# Mutations in a minibinder for a PIN family toxin

The target is the putative toxin-antitoxin system toxin component, PIN family, from Comamonadaceae.

Target sequence: MSSVPEKVVLDTSVLISAAIYPQSPAAQAVMAALLMGRVYRSEDTFEELRSVLTRPKFDRYFIEKVFTRFDFLASFEQASEIAEVNQVCTDCADPKDNMFLSLAVSVGADCIVSGDKAHLISMHPYRGIEILSVGDFLRRVQRQ

Starting binder sequence: QKDPVRFLRFLIIRFLEKVAEEDDEEEDESALARLRFALNIFNIDGEEEEFFKKLYREYLERRRRRRRRR

Predicted structure:
């Protein structure tokens, strides 16, 4: 009955890409996760998203846009579920990636979706949690 | 996906079918937020945006009428 992940965690790079490039594969993955399942955030993962997306290097992608980066942040906050991180994971080489592992374990996520080929994807599978690329996640959704 | 707008329409229709089938009024506000986010992130506007918003409201109203008749 279910090959589509029901509880999803999205890493920062996927969300940044979705905000910058509408209709991209990353944007499609964020949409599929939100419409077909439930997306979770923690206080720390949301602050990371806000901190990165508001950096000046991204200003150029939002010049003259009606839907601003702050609209994206507010909309994502309303569309996702806040969760308390009650289990701390330190297994990833990149410390910032550990907050996504900790969130995923704490909510019992089915998967983490990452656009990064580096540390996080190499941890797949992690304690029964799938860590999927954007492309692999979209292929999973499209089989439904 | 080569045609992202067609994929979005597919996702929205599947989503609305699930909302119409589920009898969980407490999730209506979350469902609307998710639909609004989807439309905004894909930069869908104008008449197409209003079409999907109206369709969502029609599905919710149909579900509410079903509840009242029980």
């Amino acid at each position: 009955m279910s090959s589509v992940p029901e509880k999803v965690v999205l890493d920062t790079s996927v969300l940044i890409s979705a905000a910058i490039y509408p209709q991209s594969p990353a944007a499609q993955a964020v949409m599929a996760a939100l419409l077909m399942g439930r997306v979770y955030r923690s206080e720390d993962t949301f602050e990371e998203l806000r901190s990165v997306l508001t950096r000046p290097k991204f200003d150029r992608y939002f010049i003259e846009k009606v839907f601003t980066r702050f609209d994206f942040l507010a909309s994502f906050e309303q569309a996702s579920e806040i969760a308390e991180v009650n289990q701390v994971c330190t297994d990833c080489a990149d410390p910032k990636d550990n907050m996504f592992l900790s969130l995923a374990v704490s909510v019992g996520a089915d998967c983490i979706v990452s656009g990064d080929k580096a540390h996080l994807i190499s941890m797949h599978p992690y304690r029964g949690i799938e860590i999927l690329s954007v492309g692999d996640f979209l292929r999973r959704v499209q089989r439904q | 996906q080569k045609d992202p707008v067609r994929f979005l329409r597919f996702l929205i229709i599947r989503f609305l079918e699930k909302v119409a089938e589920e009898d969980d009024e407490e999730e209506d506000e979350s469902a609307l937020a998710r639909l609004r986010f989807a439309l905004n992130i894909f930069n869908i506007d104008g008449e197409e945006e209003e079409f999907f918003k109206k369709l969502y409201r029609e599905y919710l109203e149909r579900r509410r009428r079903r509840r009242r008749r029980r």

All structures and binding effects described here come from computation, and none has been measured.

## p.Leu11Pro

What happens when proline replaces Leu11 in the binder's first helix?

Prediction: Computed binding goes down, so the starting design remains the reference. Leu11 rests against target Met31, Ala32 and Met36, whereas proline keeps only Met36. Binder contacts shift in the second helix too, where Ala38 loses target Met31. Proline has less reach and cannot donate a helical backbone hydrogen bond, and either shortcoming could explain the decline.

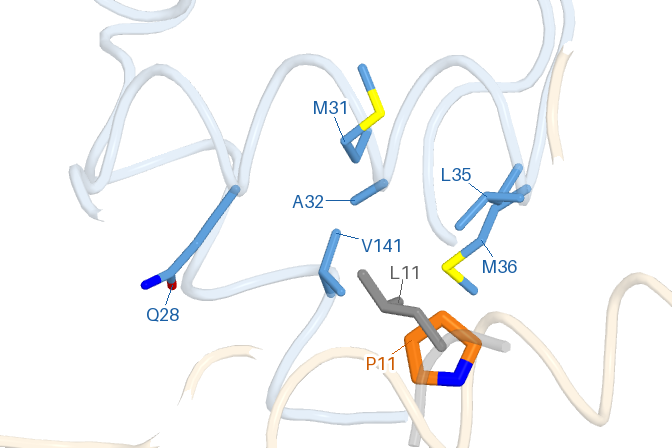
Close-up of p.Leu11Pro near target Met31, Ala32 and Met36, with the old side chain gray, the new one orange and target residues blue. Dashes in these pictures mark polar contacts in a single prediction; the text goes by what most predictions agree on, which may be fewer bonds.

## p.Phe15Tyr and p.Phe37Tyr

How does the binder fare with a hydroxyl added to each of these rings?

Prediction: The candidate comes out far behind in the prediction, with no reliable bound arrangement. In the reference, binder Phe15 touches target Leu35, while Phe37, in the second helix, nestles among target Val30, Leu34, Phe72, Ser75, Phe76 and Ala79. Burying a hydroxyl in such oily surroundings may be costly, although this pair alone cannot show which mutation is responsible.

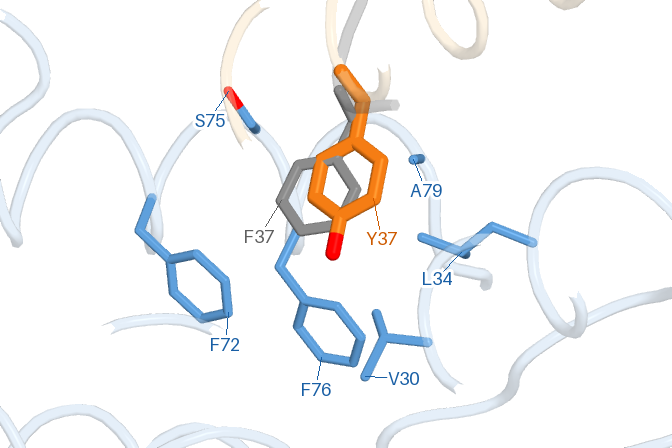
Close-up of p.Phe37Tyr with target Val30, Leu34, Phe72, Ser75, Phe76 and Ala79.

## p.Ala33Ser

Does serine at position 33 of the binder's second helix make a difference?

Prediction: Computed binding holds about steady, and the mutation is not kept. Serine lies against target Gln78 just as alanine does, while binder Phe37 trades target Val30 for Phe67. A small polar group seems acceptable beside the polar glutamine, without offering any advantage.

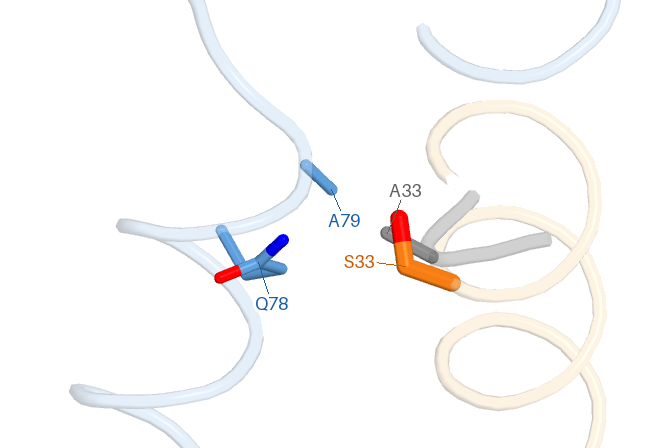
Close-up of p.Ala33Ser with target Gln78 and Ala79.

## p.Lys18Gln and p.Phe37Glu

What follows from putting glutamine at binder position 18 and glutamate at 37?

Prediction: Computed binding goes down steeply, and the model cannot place the binder with confidence. Lys18, in the first helix, normally hydrogen bonds to the backbone of target Met36, which the shorter glutamine might not reach. Glutamate would bring a charge into the hydrophobic pocket occupied by binder Phe37. That seems the greater liability, but the two effects are not separated.

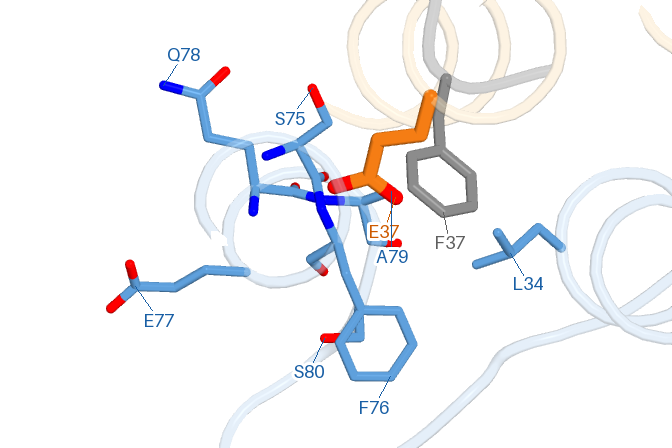
Close-up of p.Phe37Glu, with the candidate laid onto the reference pose, near target Leu34, Ser75, Phe76 and Ala79.

## p.Phe37Gly

What if the binder's side chain at position 37 is removed altogether?

Prediction: This candidate falls far behind in the prediction and has no dependable pose. Glycine offers nothing to replace the ring's contacts with target Leu34, Phe72, Phe76 and their neighbors, and it also tends to loosen helices. Since the mutation stands alone, it points to Phe37 as an anchor of the modelled interface.

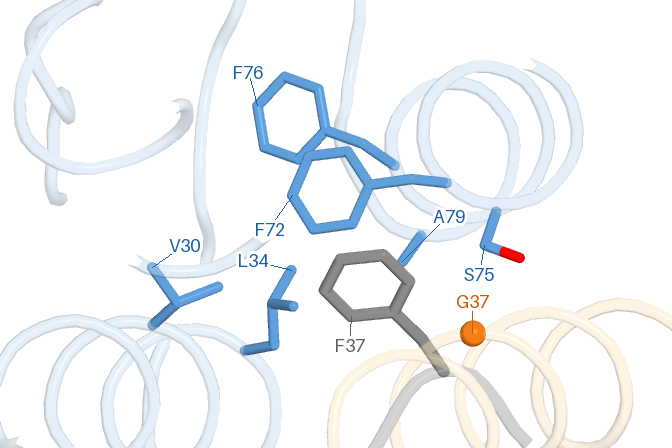
Close-up of p.Phe37Gly with target Val30, Leu34, Phe72, Phe76 and Ala79.

## p.Arg34Tyr and p.Ala38Ile

How do tyrosine at 34 and isoleucine at 38 work together in the binder's second helix?

Prediction: Computed binding goes down by a wide margin, leaving no trustworthy pose. In the reference, binder Arg34 hydrogen bonds to the backbone of target Leu34 and leans on target Ala79. Binder Ala38 fits against target Met31 and Leu35. A branched isoleucine could crowd that spot, or losing the arginine could matter, and this candidate cannot distinguish the two.

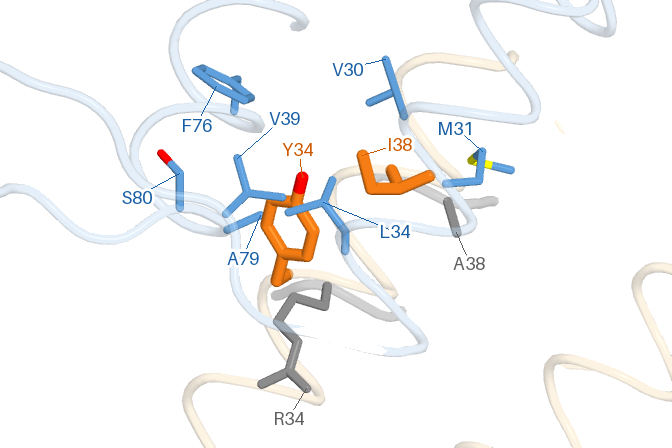
Close-up of p.Arg34Tyr and p.Ala38Ile, laid onto the reference pose, near target Met31, Leu34 and Ala79.

## p.Arg14Glu

What does reversing the charge at position 14 of the binder's first helix do?

Prediction: Computed binding is essentially unchanged, and the reference keeps its arginine. Arg14 hydrogen bonds to the backbone of Gln144 at the target's C-terminus, while glutamate merely grazes target Met36. A bond to a chain end, probably mobile and exposed to water, appears to be worth little.

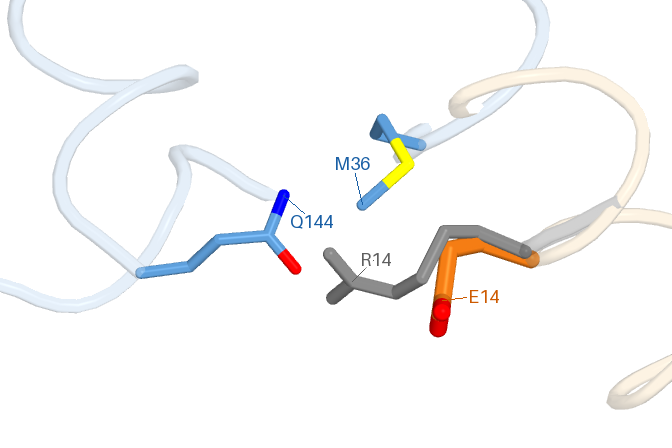
Close-up of p.Arg14Glu with target Met36 and Gln144.

## p.Ile41Leu

Does it matter which isomer, isoleucine or leucine, occupies binder position 41?

Prediction: Computed binding goes up sharply, and this candidate becomes the reference. Both residues touch target Met31 and Phe72 from the second helix, but leucine reaches target Ala27 in place of Val30. Binder Phe37 gains target Phe67 and loses Val30 and Ala79, while binder Ala38 loses target Leu35.

Leucine branches farther from the backbone and suits helices better. The benefit therefore probably comes from a better shape for this nonpolar site, since the contacts are rearranged rather than expanded.

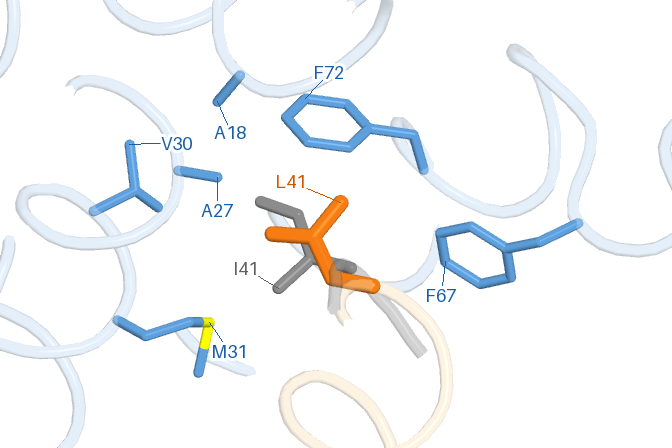
Close-up of p.Ile41Leu with target Ala27, Val30, Met31 and Phe72.

## p.Ile12Val

With Leu41 in place, what comes of shortening Ile12 in the binder's first helix?

Prediction: The candidate comes out behind in the prediction and is set aside. Isoleucine and valine both only brush target Leu35, and binder Asn43 even picks up target Pro22. These contacts do not explain the decline.

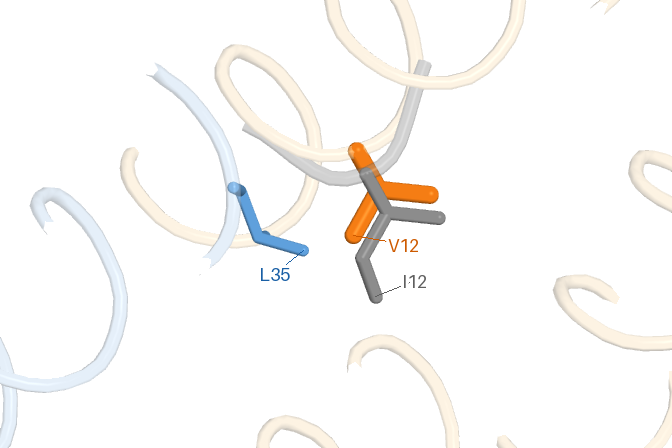
Close-up of p.Ile12Val with target Leu35.

## p.Ala33Ile and p.Arg34Tyr

How does tyrosine at binder position 34 fare alongside isoleucine at 33?

Prediction: The pair comes out ahead in the prediction, and both mutations join Leu41 in the reference. Ile33 makes only faint contact with target Gln78. Tyr34 gives up the arginine's hydrogen bond to the backbone of target Leu34, but lies against target Leu34, Leu35 and Ala79 and bonds to the Ala79 backbone. Elsewhere, binder Phe7 gains target Ala32, Lys18 bonds to the target's Leu35 backbone and Phe37 recovers target Ala79, while binder Leu8 loses target Met31.

A ring with a polar tip suits a nonpolar patch bordered by accessible backbone, though the credit cannot yet be divided. The result also casts suspicion on Ile38 in the earlier pairing, which was made before Leu41 was present.

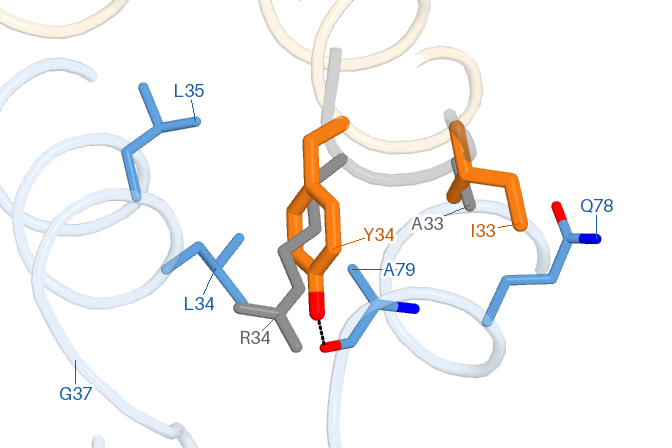
Close-up of p.Arg34Tyr and p.Ala33Ile with target Leu34, Leu35, Gln78 and Ala79.

## p.Val5Glu

What is the effect of glutamate at position 5, early in the binder's first helix?

Prediction: Computed binding goes down, so valine stays. Val5 hardly meets target Gln23, whereas glutamate forms a hydrogen bond with it. Meanwhile, binder Pro4 loses its contact with target Gln28. The new bond must compete with water and may be too weak to make up for the disturbed packing.

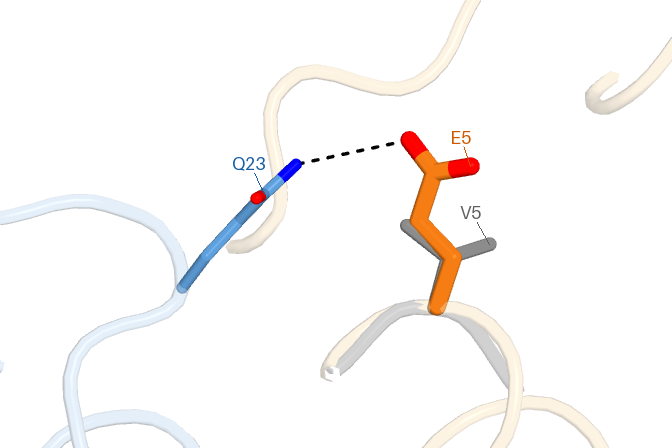
Close-up of p.Val5Glu with target Gln23.

## p.Phe37Tyr

What does tyrosine do at binder position 37 when it is the only mutation?

Prediction: It lands far behind the reference in the prediction, without a credible bound pose. Phe37 here is surrounded by target Met31, Leu34, Phe67, Phe72, Ser75, Phe76 and Ala79. The added hydroxyl presumably lacks room or a suitable partner. Taken with the glycine and glutamate candidates, this suggests a pocket that needs filling with a wholly nonpolar side chain.

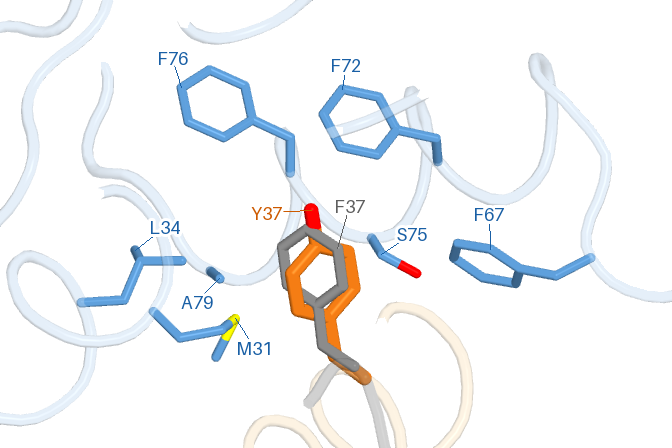
Close-up of p.Phe37Tyr, laid onto the reference pose, with target Met31, Leu34, Phe67, Phe72 and Phe76.

## p.Gln1Asn

Is the binder sensitive to a shorter amide at its N-terminus?

Prediction: Computed binding stays about level, and Gln1 is retained. Glutamine, in the opening loop, touches target Gln28, while asparagine has no lasting contact with the target. This likely flexible end seems to contribute little.

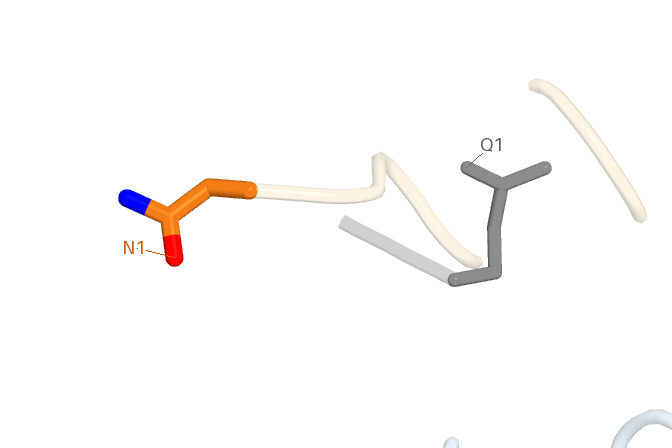
Close-up of p.Gln1Asn, with the reference binder laid onto the candidate's pose and no target residue near enough to draw.

## p.Pro4Arg

What happens if arginine takes the place of Pro4 at the start of the binder's first helix?

Prediction: Computed binding goes down substantially. Proline sits against target Gln23 and Gln28, but arginine keeps only Gln23. Binder Phe42 also loses both its packing and its backbone hydrogen bond with target Gln23. Unlike position 11, the start of a helix suits proline, and its compact, rigid ring may hold this edge of the interface in position for Phe42.

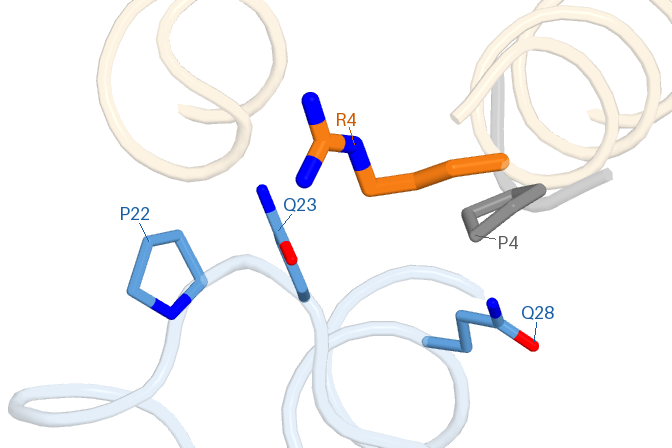
Close-up of p.Pro4Arg with target Pro22, Gln23 and Gln28.

## p.Ala38His

How does histidine fare at position 38 of the binder's second helix?

Prediction: The candidate comes out a long way behind in the prediction, and its placement on the target is uncertain. Ala38 presses its methyl group against target Met31. Both histidine and, in the earlier pair, isoleucine accompany the loss of a reliable pose. As one is polar and the other nonpolar, lack of space is the simplest shared explanation.

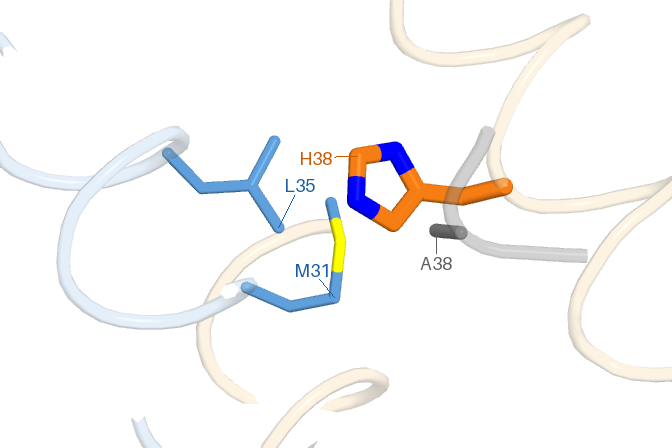
Close-up of p.Ala38His, laid onto the reference pose, with target Met31 and Leu35.

## p.Gln1Arg and p.Ile33Ala

What results from arginine at binder position 1 and a return to alanine at 33?

Prediction: Computed binding barely moves, and the reference stands. Arg1 loses glutamine's contact with target Gln28 and finds no stable replacement. Ala33, like Ile33, only skims target Gln78. Unless the two mutations offset each other, Ile33 is dispensable, which suggests that Tyr34 supplied the earlier gain.

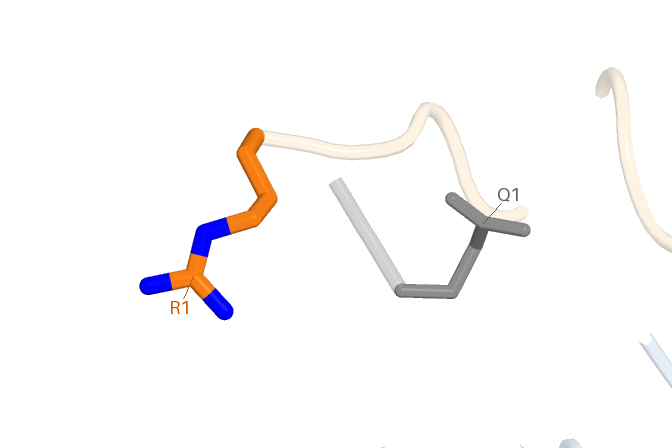
Close-up of p.Gln1Arg, with the reference binder laid onto the candidate's pose and no target residue within drawing range.

## The resulting design

The best design carries p.Ala33Ile, p.Arg34Tyr and p.Ile41Leu. It comes out far ahead of the starting design in the prediction, with a confidently modelled interface.

Final binder sequence: QKDPVRFLRFLIIRFLEKVAEEDDEEEDESALIYLRFALNLFNIDGEEEEFFKKLYREYLERRRRRRRRR

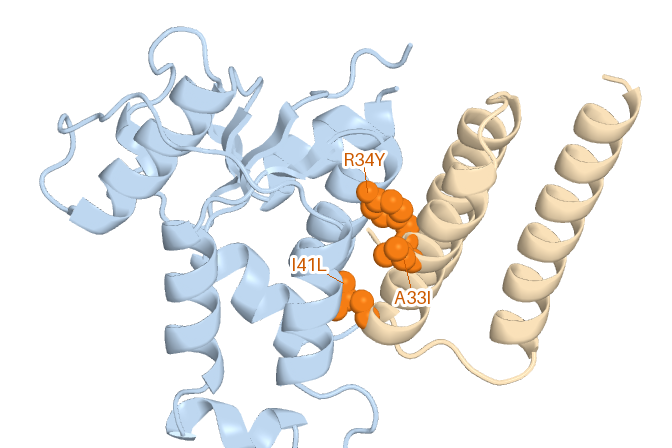
The whole final complex, with the target pale blue, the binder pale orange and side chains that differ from the start as orange spheres.

## What does this target want from a binder?

The predictions favor close hydrophobic packing, led by the binder's second helix. They call for phenylalanine at 37 in the pocket around target Leu34, Phe72 and Phe76, leucine at 41 against target Ala27, Met31 and Phe72, and a small alanine at 38. Tyrosine at 34 appears useful for covering target Leu34 and Leu35 while bonding to the target's Ala79 backbone.

In the first helix, they favor keeping Pro4, Val5, Leu11 and Ile12. Binder Phe7, Phe15 and Phe42 also form part of the modelled interface, though none was varied alone. Positions 1, 14 and 33 tolerate the substitutions tried.

The predictions argue against emptying the pocket at 37 or putting polar groups in it, adding bulk at 38, placing proline within the first helix, and trading existing packing for a peripheral hydrogen bond.